# Shaping a minibinder against a mycobacterial SCP2 domain protein

The target is an SCP2 domain-containing protein from Mycobacteriaceae, possibly just one domain of it. Its site is a helical surface that mixes hydrophobic and positively charged side chains.

Target sequence: MTTIDDLMRRAAKMIAEDPEQARKFGGIYKFALDGEGGRTFIVDFTDDPRVTDGDGKAQCTISMTASDFIDVVEGRAGPRSLFFKGRLSISGDWRLAMRMRKLNKVMGGGHD

Starting minibinder, 81 residues: SINAFAQGIHDKFMGVLREVARSEKEHPRLGDKERREELEDFREEAREMFAEQVEFLRGKGVSDAKVAELTRDFERFMAAN

In silico complex, binder last:
């Protein structure tokens, strides 16, 4: 049973294993997850790459339910499909949003 | 109407694509080789997103004729960008 805490720990581990790759990717992403088990967290790919629990400064905010987020990370749902259905919303820097395919590769070793 | 719904979805999506394309031209962040690679990635992602839009619209009952109209508009954008 995957939780948001589990996914945040995985992301932090991937960043720690290759911080230069994280800095090269760049950008500050906010995931604003609602619904059961939902929370907000920041993935910062700038000078000190890290995952931070809670709200904060970000260039691109991606919003959906926690359940949908887990489905995306585990390959059960497509983020583009969720976007057109209105279940995934994006605000801020769309250049960063359109790099989400590469984001999974940087953080999870190939999840899309 | 369903055509107005489809057009609204398309216009919002195309607005995003045009803004990203304009922003890349005005504020380049990469050298020439990296910029070419990023443009190729942008075009690839735009096509994937448009394909998903078409599937979504067809699932809502949007006609093949309307989809073809939106596709022509999308391809015009791609040819220019």
């Amino acid at each position: 049973m995957t939780t948001i805490d589990d996914l945040m720990r995985r992301a932090a581990k991937m960043i720690a294993e290759d911080p230069e790759q994280a800095r090269k990717f760049g950008g500050i992403y906010k995931f604003a997850l609602d619904g059961e088990g939902g929370r907000t967290f920041i993935v910062d790919f700038t000078d000190d790459p890290r995952v931070t629990d809670g709200d904060g400064k970000a260039q691109c905010t991606i919003s959906m339910t926690a359940s949908d987020f887990i489905d995306v990370v585990e390959g059960r749902a497509g983020p583009r499909s969720l976007f057109f259905k209105g279940r995934l919303s994006i605000s801020g820097d769309w250049r960063l949003a359109m790099r989400m395919r590469k984001l999974n590769k940087v953080m999870g070793g190939g999840h899309d | 109407s369903i055509n107005a719904f489809a057009q609204g979805i398309h216009d919002k999506f195309m607005g995003v694509l045009r803004e990203v394309a304009r922003s890349e031209k005005e504020h380049p962040r990469l050298g020439d080789k990296e910029r070419r690679e990023e443009l190729e990635d942008f075009r690839e992602e735009a096509r994937e997103m448009f394909a998903e839009q078409v599937e979504f619209l067809r699932g809502k009952g949007v006609s093949d004729a309307k989809v073809a109209e939106l596709t022509r508009d999308f391809e015009r954008f791609m040819a220019a960008n």

The target presents hydrophobic F83, F84, W94 and M98, polar S81, and basic R80, K85, R95, R99, R101 and K102. The binder faces them with its first two helices and the loop between. Every structure and outcome here comes from a prediction model, and real binding may differ.

Each round applies swaps to the best binder so far, called the reference. Swapped residues always belong to the binder, and the residues they touch belong to the target.

## Round 1: V16F and S23W

On helix 1, V16 rests against target W94 and S23 hydrogen-bonds to R95. Predicted binding is greatly reduced.

F16 reaches F83, W94 and M98, while W23 trades the R95 hydrogen bonds for contact with G92, D93 and W94. The binder shifts, and its D41 and E44 lose their salt bridges. The added bulk may not fit the original arrangement.

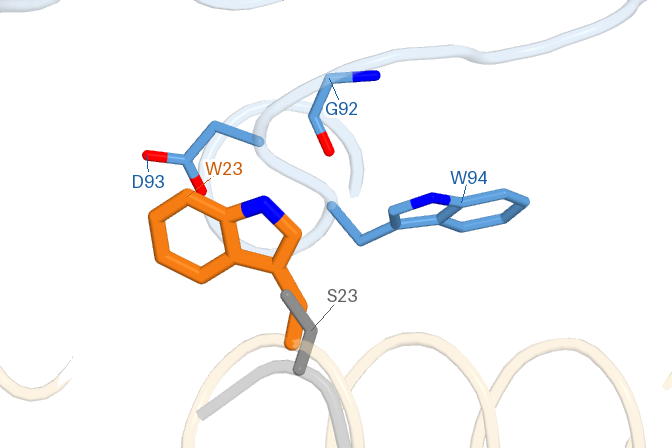
S23W near target G92, D93 and W94, with the old binder laid onto the new pose (old side chain gray, new one orange, target residues blue). In every panel, a dashed line is a polar contact in that particular model; the description keeps to bonds found in a majority of the models.

## Round 2: H27Y and F56Q

Loop residue H27 grazes target R95, and F56 on helix 2 lies against F84 and K85. Predicted binding is essentially unchanged, so the reference stays.

In a shifted pose, Y27 meets G92 and D93, and Q56 only brushes R80. New helix 1 contacts with F83, F84 and W94 may offset those lost.

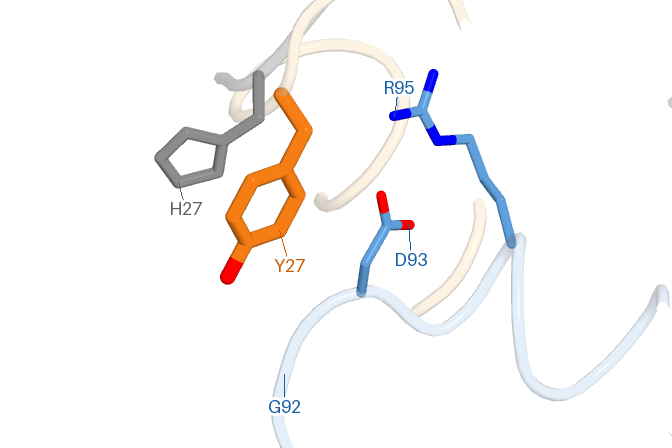
H27Y near target G92, D93 and R95, with the old binder laid onto the new pose.

## Round 3: E44H and Q53R

On helix 2, E44 forms a salt bridge with target R101 and Q53 touches F84. The variant is a far poorer predicted binder.

It has no reliable placement, so its contacts cannot be read. Removing an acid and adding a base plausibly works against such a positive site.

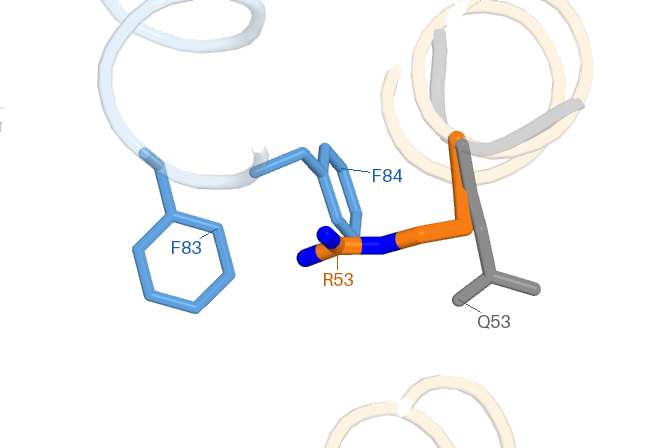
Q53R near target F83 and F84, with the variant laid onto the earlier pose.

## Round 4: F42W and F56Y

Both helix 2 rings contact the target, F42 at M98 and F56 at F84 and K85. Predicted binding is reduced.

The new rings keep those partners, but binder L17 and V20 lose contact with M98. The larger side chains may ease helix 1 away, though neither swap is tested alone.

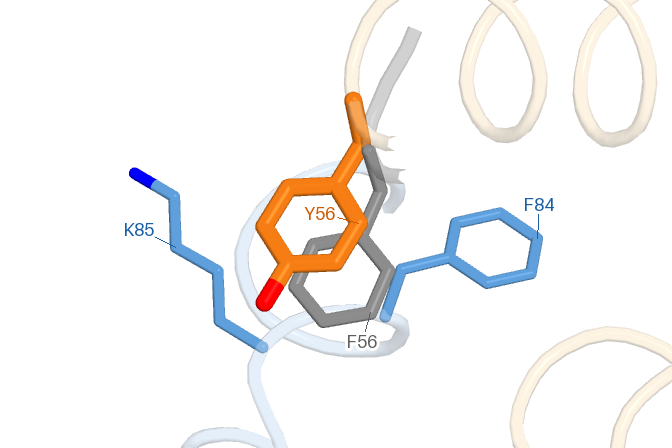
F56Y beside target F84 and K85.

## Round 5: H27Y and F56W

H27, at the fringe of target R95, again becomes tyrosine, while tryptophan replaces the ring against F84 and K85. Predicted binding is sharply reduced.

The pose moves: Y27 touches D93, W56 hardly reaches R80, and binder S23 loses a hydrogen bond to R95. Round 2 differs only in having glutamine at 56, which implicates tryptophan, probably through its bulk.

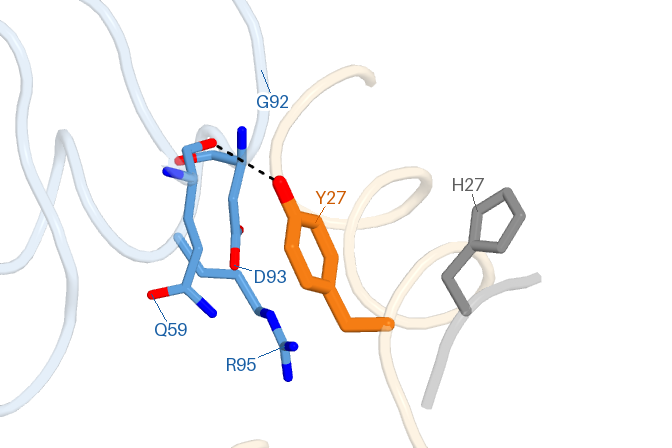
H27Y with target Q59, G92, D93 and R95, the old binder laid onto the new pose.

## Round 6: M14L and P28E

Neither M14 on helix 1 nor P28 in the loop touches the target consistently. The result is a much poorer predicted binder.

No dependable pose emerges, and contacts do not explain the loss. An effect on the binder's own packing or loop shape is possible.

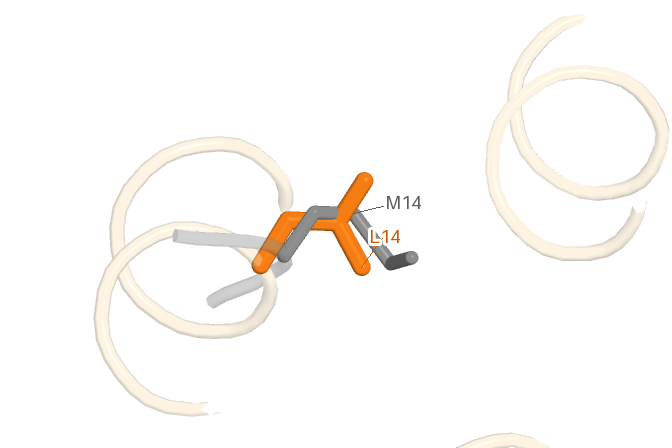
M14L, with no target residue close enough to draw.

## Round 7: H27R and E45F

H27 skims target R95, while E45 on helix 2 forms salt bridges with R80 and R101 and touches M98. Predicted binding is improved, and this variant becomes the reference.

F45 nestles against W94, M98 and R101. Binder E48 picks up a salt bridge to R101, and M49 gains contact with target F84. Because R27 puts a like charge beside R95, hydrophobic burial by F45 seems the likelier benefit, but the swaps are not separated.

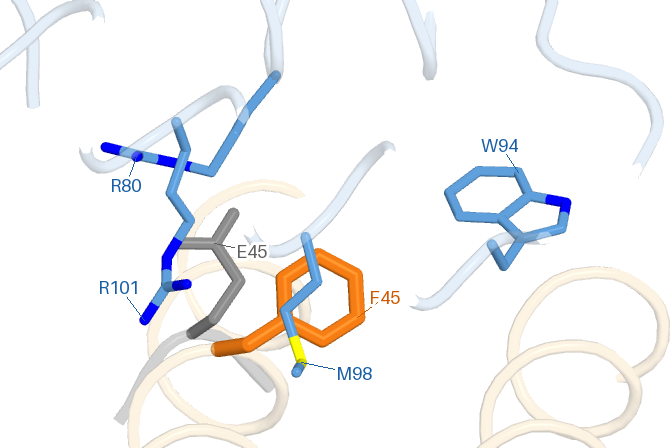
E45F among target R80, W94, M98 and R101.

## Round 8: V16L and E48D

V16 contacts target W94, and E48 lies along R80 while pairing with R101. This is a poorer predicted binder.

L16 keeps W94, and D48 keeps R80 but loses the salt bridge. Aspartate, one carbon shorter, may not span the gap, and leucine's different shape could also contribute.

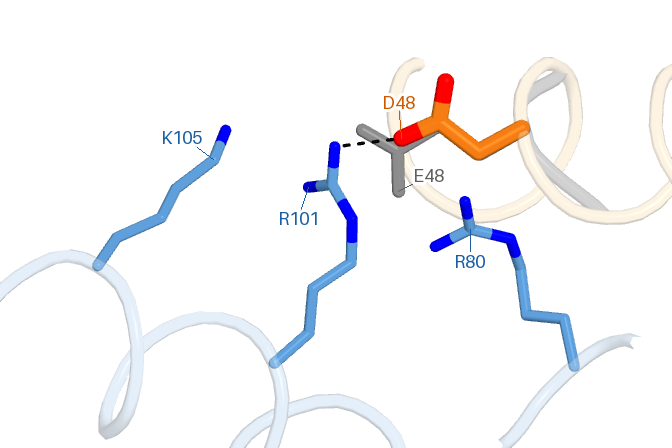
E48D with target R80, R101 and K105.

## Round 9: E38D and D41Q

On helix 2, E38 has no consistent partner, whereas D41 makes salt bridges with target R101 and K102 and a backbone hydrogen bond with R101. Predicted binding is strongly reduced.

D38 still lacks a partner, and Q41 merely leans on K102. Losing the charge between two basic residues is the likely cost.

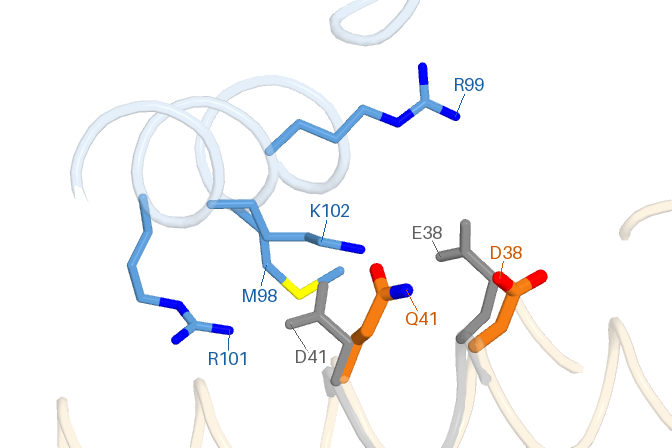
D41Q and E38D with target M98, R99, R101 and K102.

## Round 10: I9A and Q53M

I9 on helix 1 and Q53 on helix 2 both touch target F84. The swaps yield a far poorer predicted binder.

M53 retains F84, but A9 does not. Binder F42 also loses target M98, although K12 gains contact with F83. Alanine is probably too small to help cover the F84 ring.

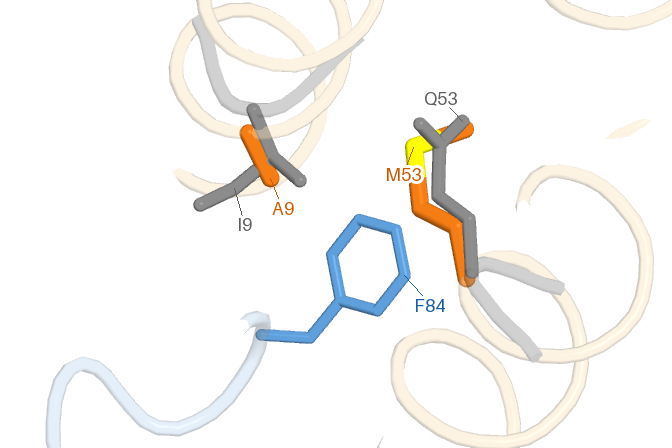
Q53M and I9A around target F84.

## Round 11: V16I and E24I

V16 sits against target W94, and E24, further along helix 1, now touches R95 without its original salt bridge. Predicted binding is improved, and both swaps enter the reference.

The isoleucines keep the same partners, so the contacts offer no clear explanation. I16 may cover the tryptophan more fully, and I24 may suit the hydrocarbon stem of arginine.

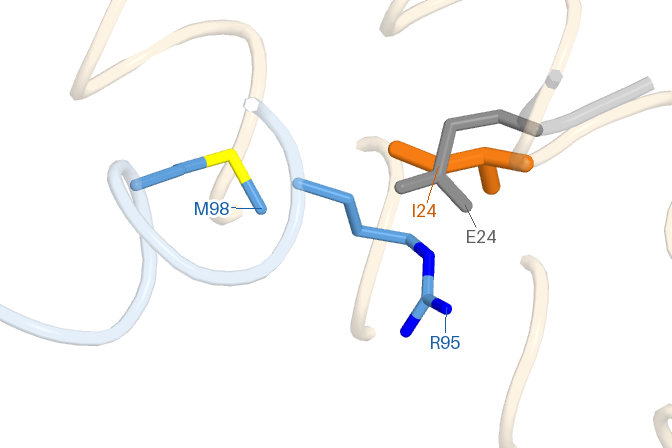
E24I near target R95 and M98.

## Round 12: I9Y and I16V

I9 contacts target F84, and I16 contacts W94. Predicted binding is greatly reduced.

The variant cannot be placed with confidence. Since earlier references dock with valine at 16, crowding by tyrosine at 9 is the stronger suspect.

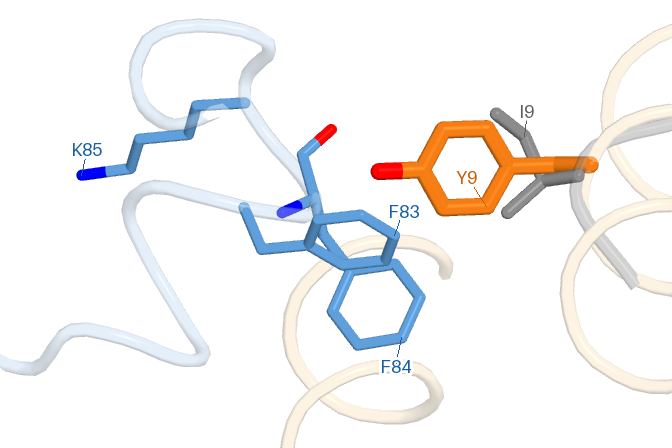
I9Y near target F83, F84 and K85, with the variant laid onto the earlier pose.

## Round 13: I16M and F56Y

I16 rests on target W94, and F56 on F84 and K85. This pair makes a much poorer predicted binder.

All those contacts persist, leaving the drop unexplained. Flexible methionine may fit less snugly than isoleucine, and tyrosine at 56 also accompanies the loss in round 4.

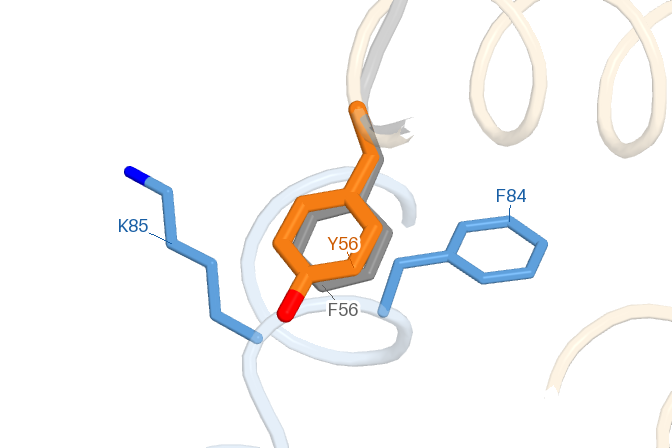
F56Y next to target F84 and K85.

## Round 14: Q53M and F56H

Q53 and F56 share target F84, with F56 also touching K85. Predicted binding is about unchanged, and the reference is kept.

Both new residues preserve these contacts, H56 adds a hydrogen bond to the F84 backbone, and binder V20 reaches R95. The tolerance of M53 here suggests that I9A drives the loss in round 10.

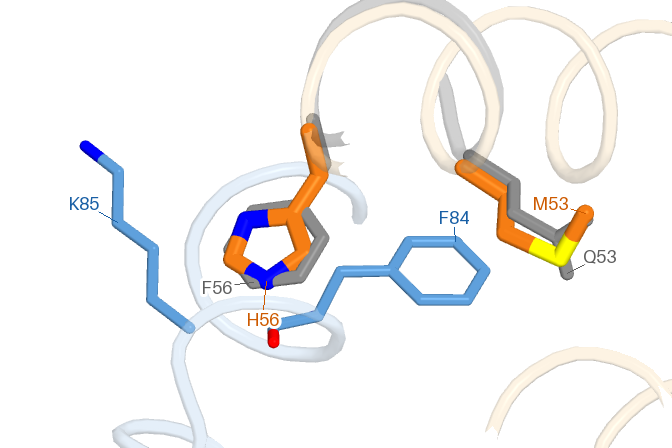
F56H and Q53M beside target F84 and K85.

## Round 15: I16E and E38R

I16 lies against target W94, while E38 makes only glancing contact with R95 and M98. Predicted binding is severely reduced.

No trustworthy pose is found. Either swap could be responsible, as one puts charge at a hydrophobic contact and the other brings arginine toward a basic surface.

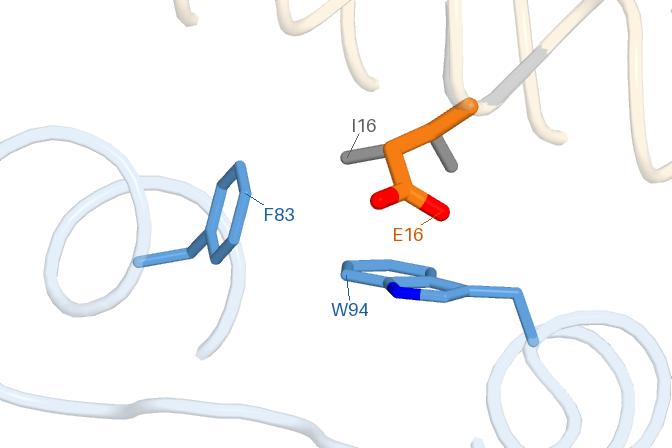
I16E near target F83 and W94, with the variant laid onto the earlier pose.

## Round 16: I16V and F45L

I16 and F45 both meet target W94, and F45 also touches M98 and R101. The variant is a far poorer predicted binder.

Its placement is uncertain. Shrinking both side chains probably leaves W94 poorly covered. Valine is compatible with F45 in round 7, which points toward the missing ring.

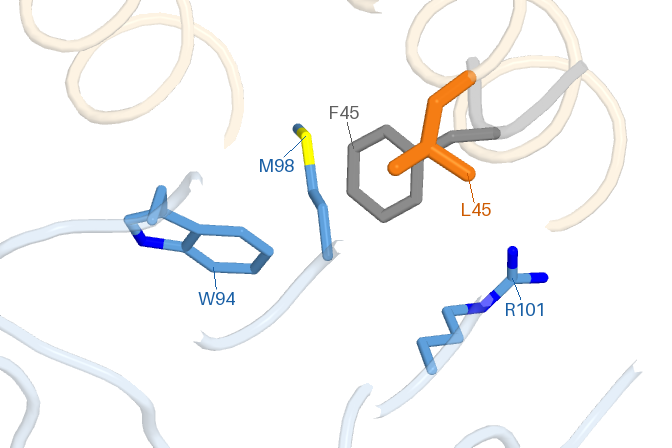
F45L with target W94, M98 and R101.

## Round 17: R27D and D64E

R27 touches target R95, positive against positive, and D64 on helix 3 has no steady partner on the target. Predicted binding is improved, making this the reference.

D27 forms a salt bridge with R95, while E64 stays out of contact. Turning repulsion into attraction is the likely gain, even though binder R29 now sits near R95 again.

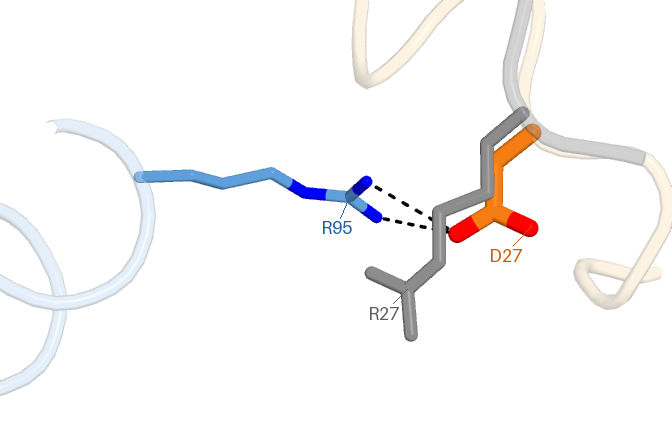
R27D beside target R95.

## What this target wants from a binder

The best design comes from round 17 and is a far better predicted binder than the start, with a confidently modelled interface. Relative to the start, it carries V16I, E24I, H27D, E45F and D64E.

Final sequence: SINAFAQGIHDKFMGILREVARSIKEDPRLGDKERREELEDFREFAREMFAEQVEFLRGKGVSEAKVAELTRDFERFMAAN

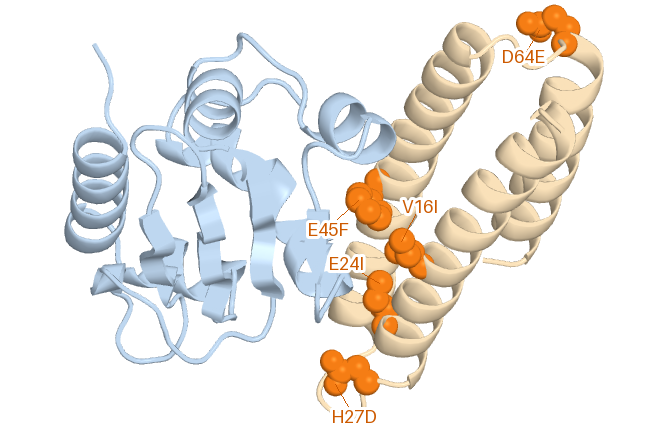
The final complex, with the target pale blue, the binder pale orange and side chains that differ from the start as orange spheres.

The predictions favor well-fitted hydrophobic cover for two target patches. Around W94 and M98, the binder does best with phenylalanine at 45 and isoleucine at 16, supported by V20 and F42. Around target F84, it uses isoleucine at 9 with M49, E52, Q53 and F56. Methionine at 53 together with histidine at 56 is tolerated.

For the target's basic residues, the predictions favor acids that can reach them: D27 for R95, E38 for R95 and R99, D41 for R101 and K102, E44 for R101, and E48 for R80 and R101. Binder S23 hydrogen-bonds to R95. Acid is not needed everywhere, since the best design is hydrophobic at 24 and 45.

Because swaps come in pairs, individual cautions remain inferences. The predictions argue against alanine or tyrosine at 9, departing from isoleucine at 16, tryptophan at 23, leucine at 45, and rings larger than phenylalanine at 56. They also disfavor neutralizing D41 or E44, shortening E48, and placing arginine at 38 or 53. Even M14 and P28, which make no steady target contact, appear best left alone.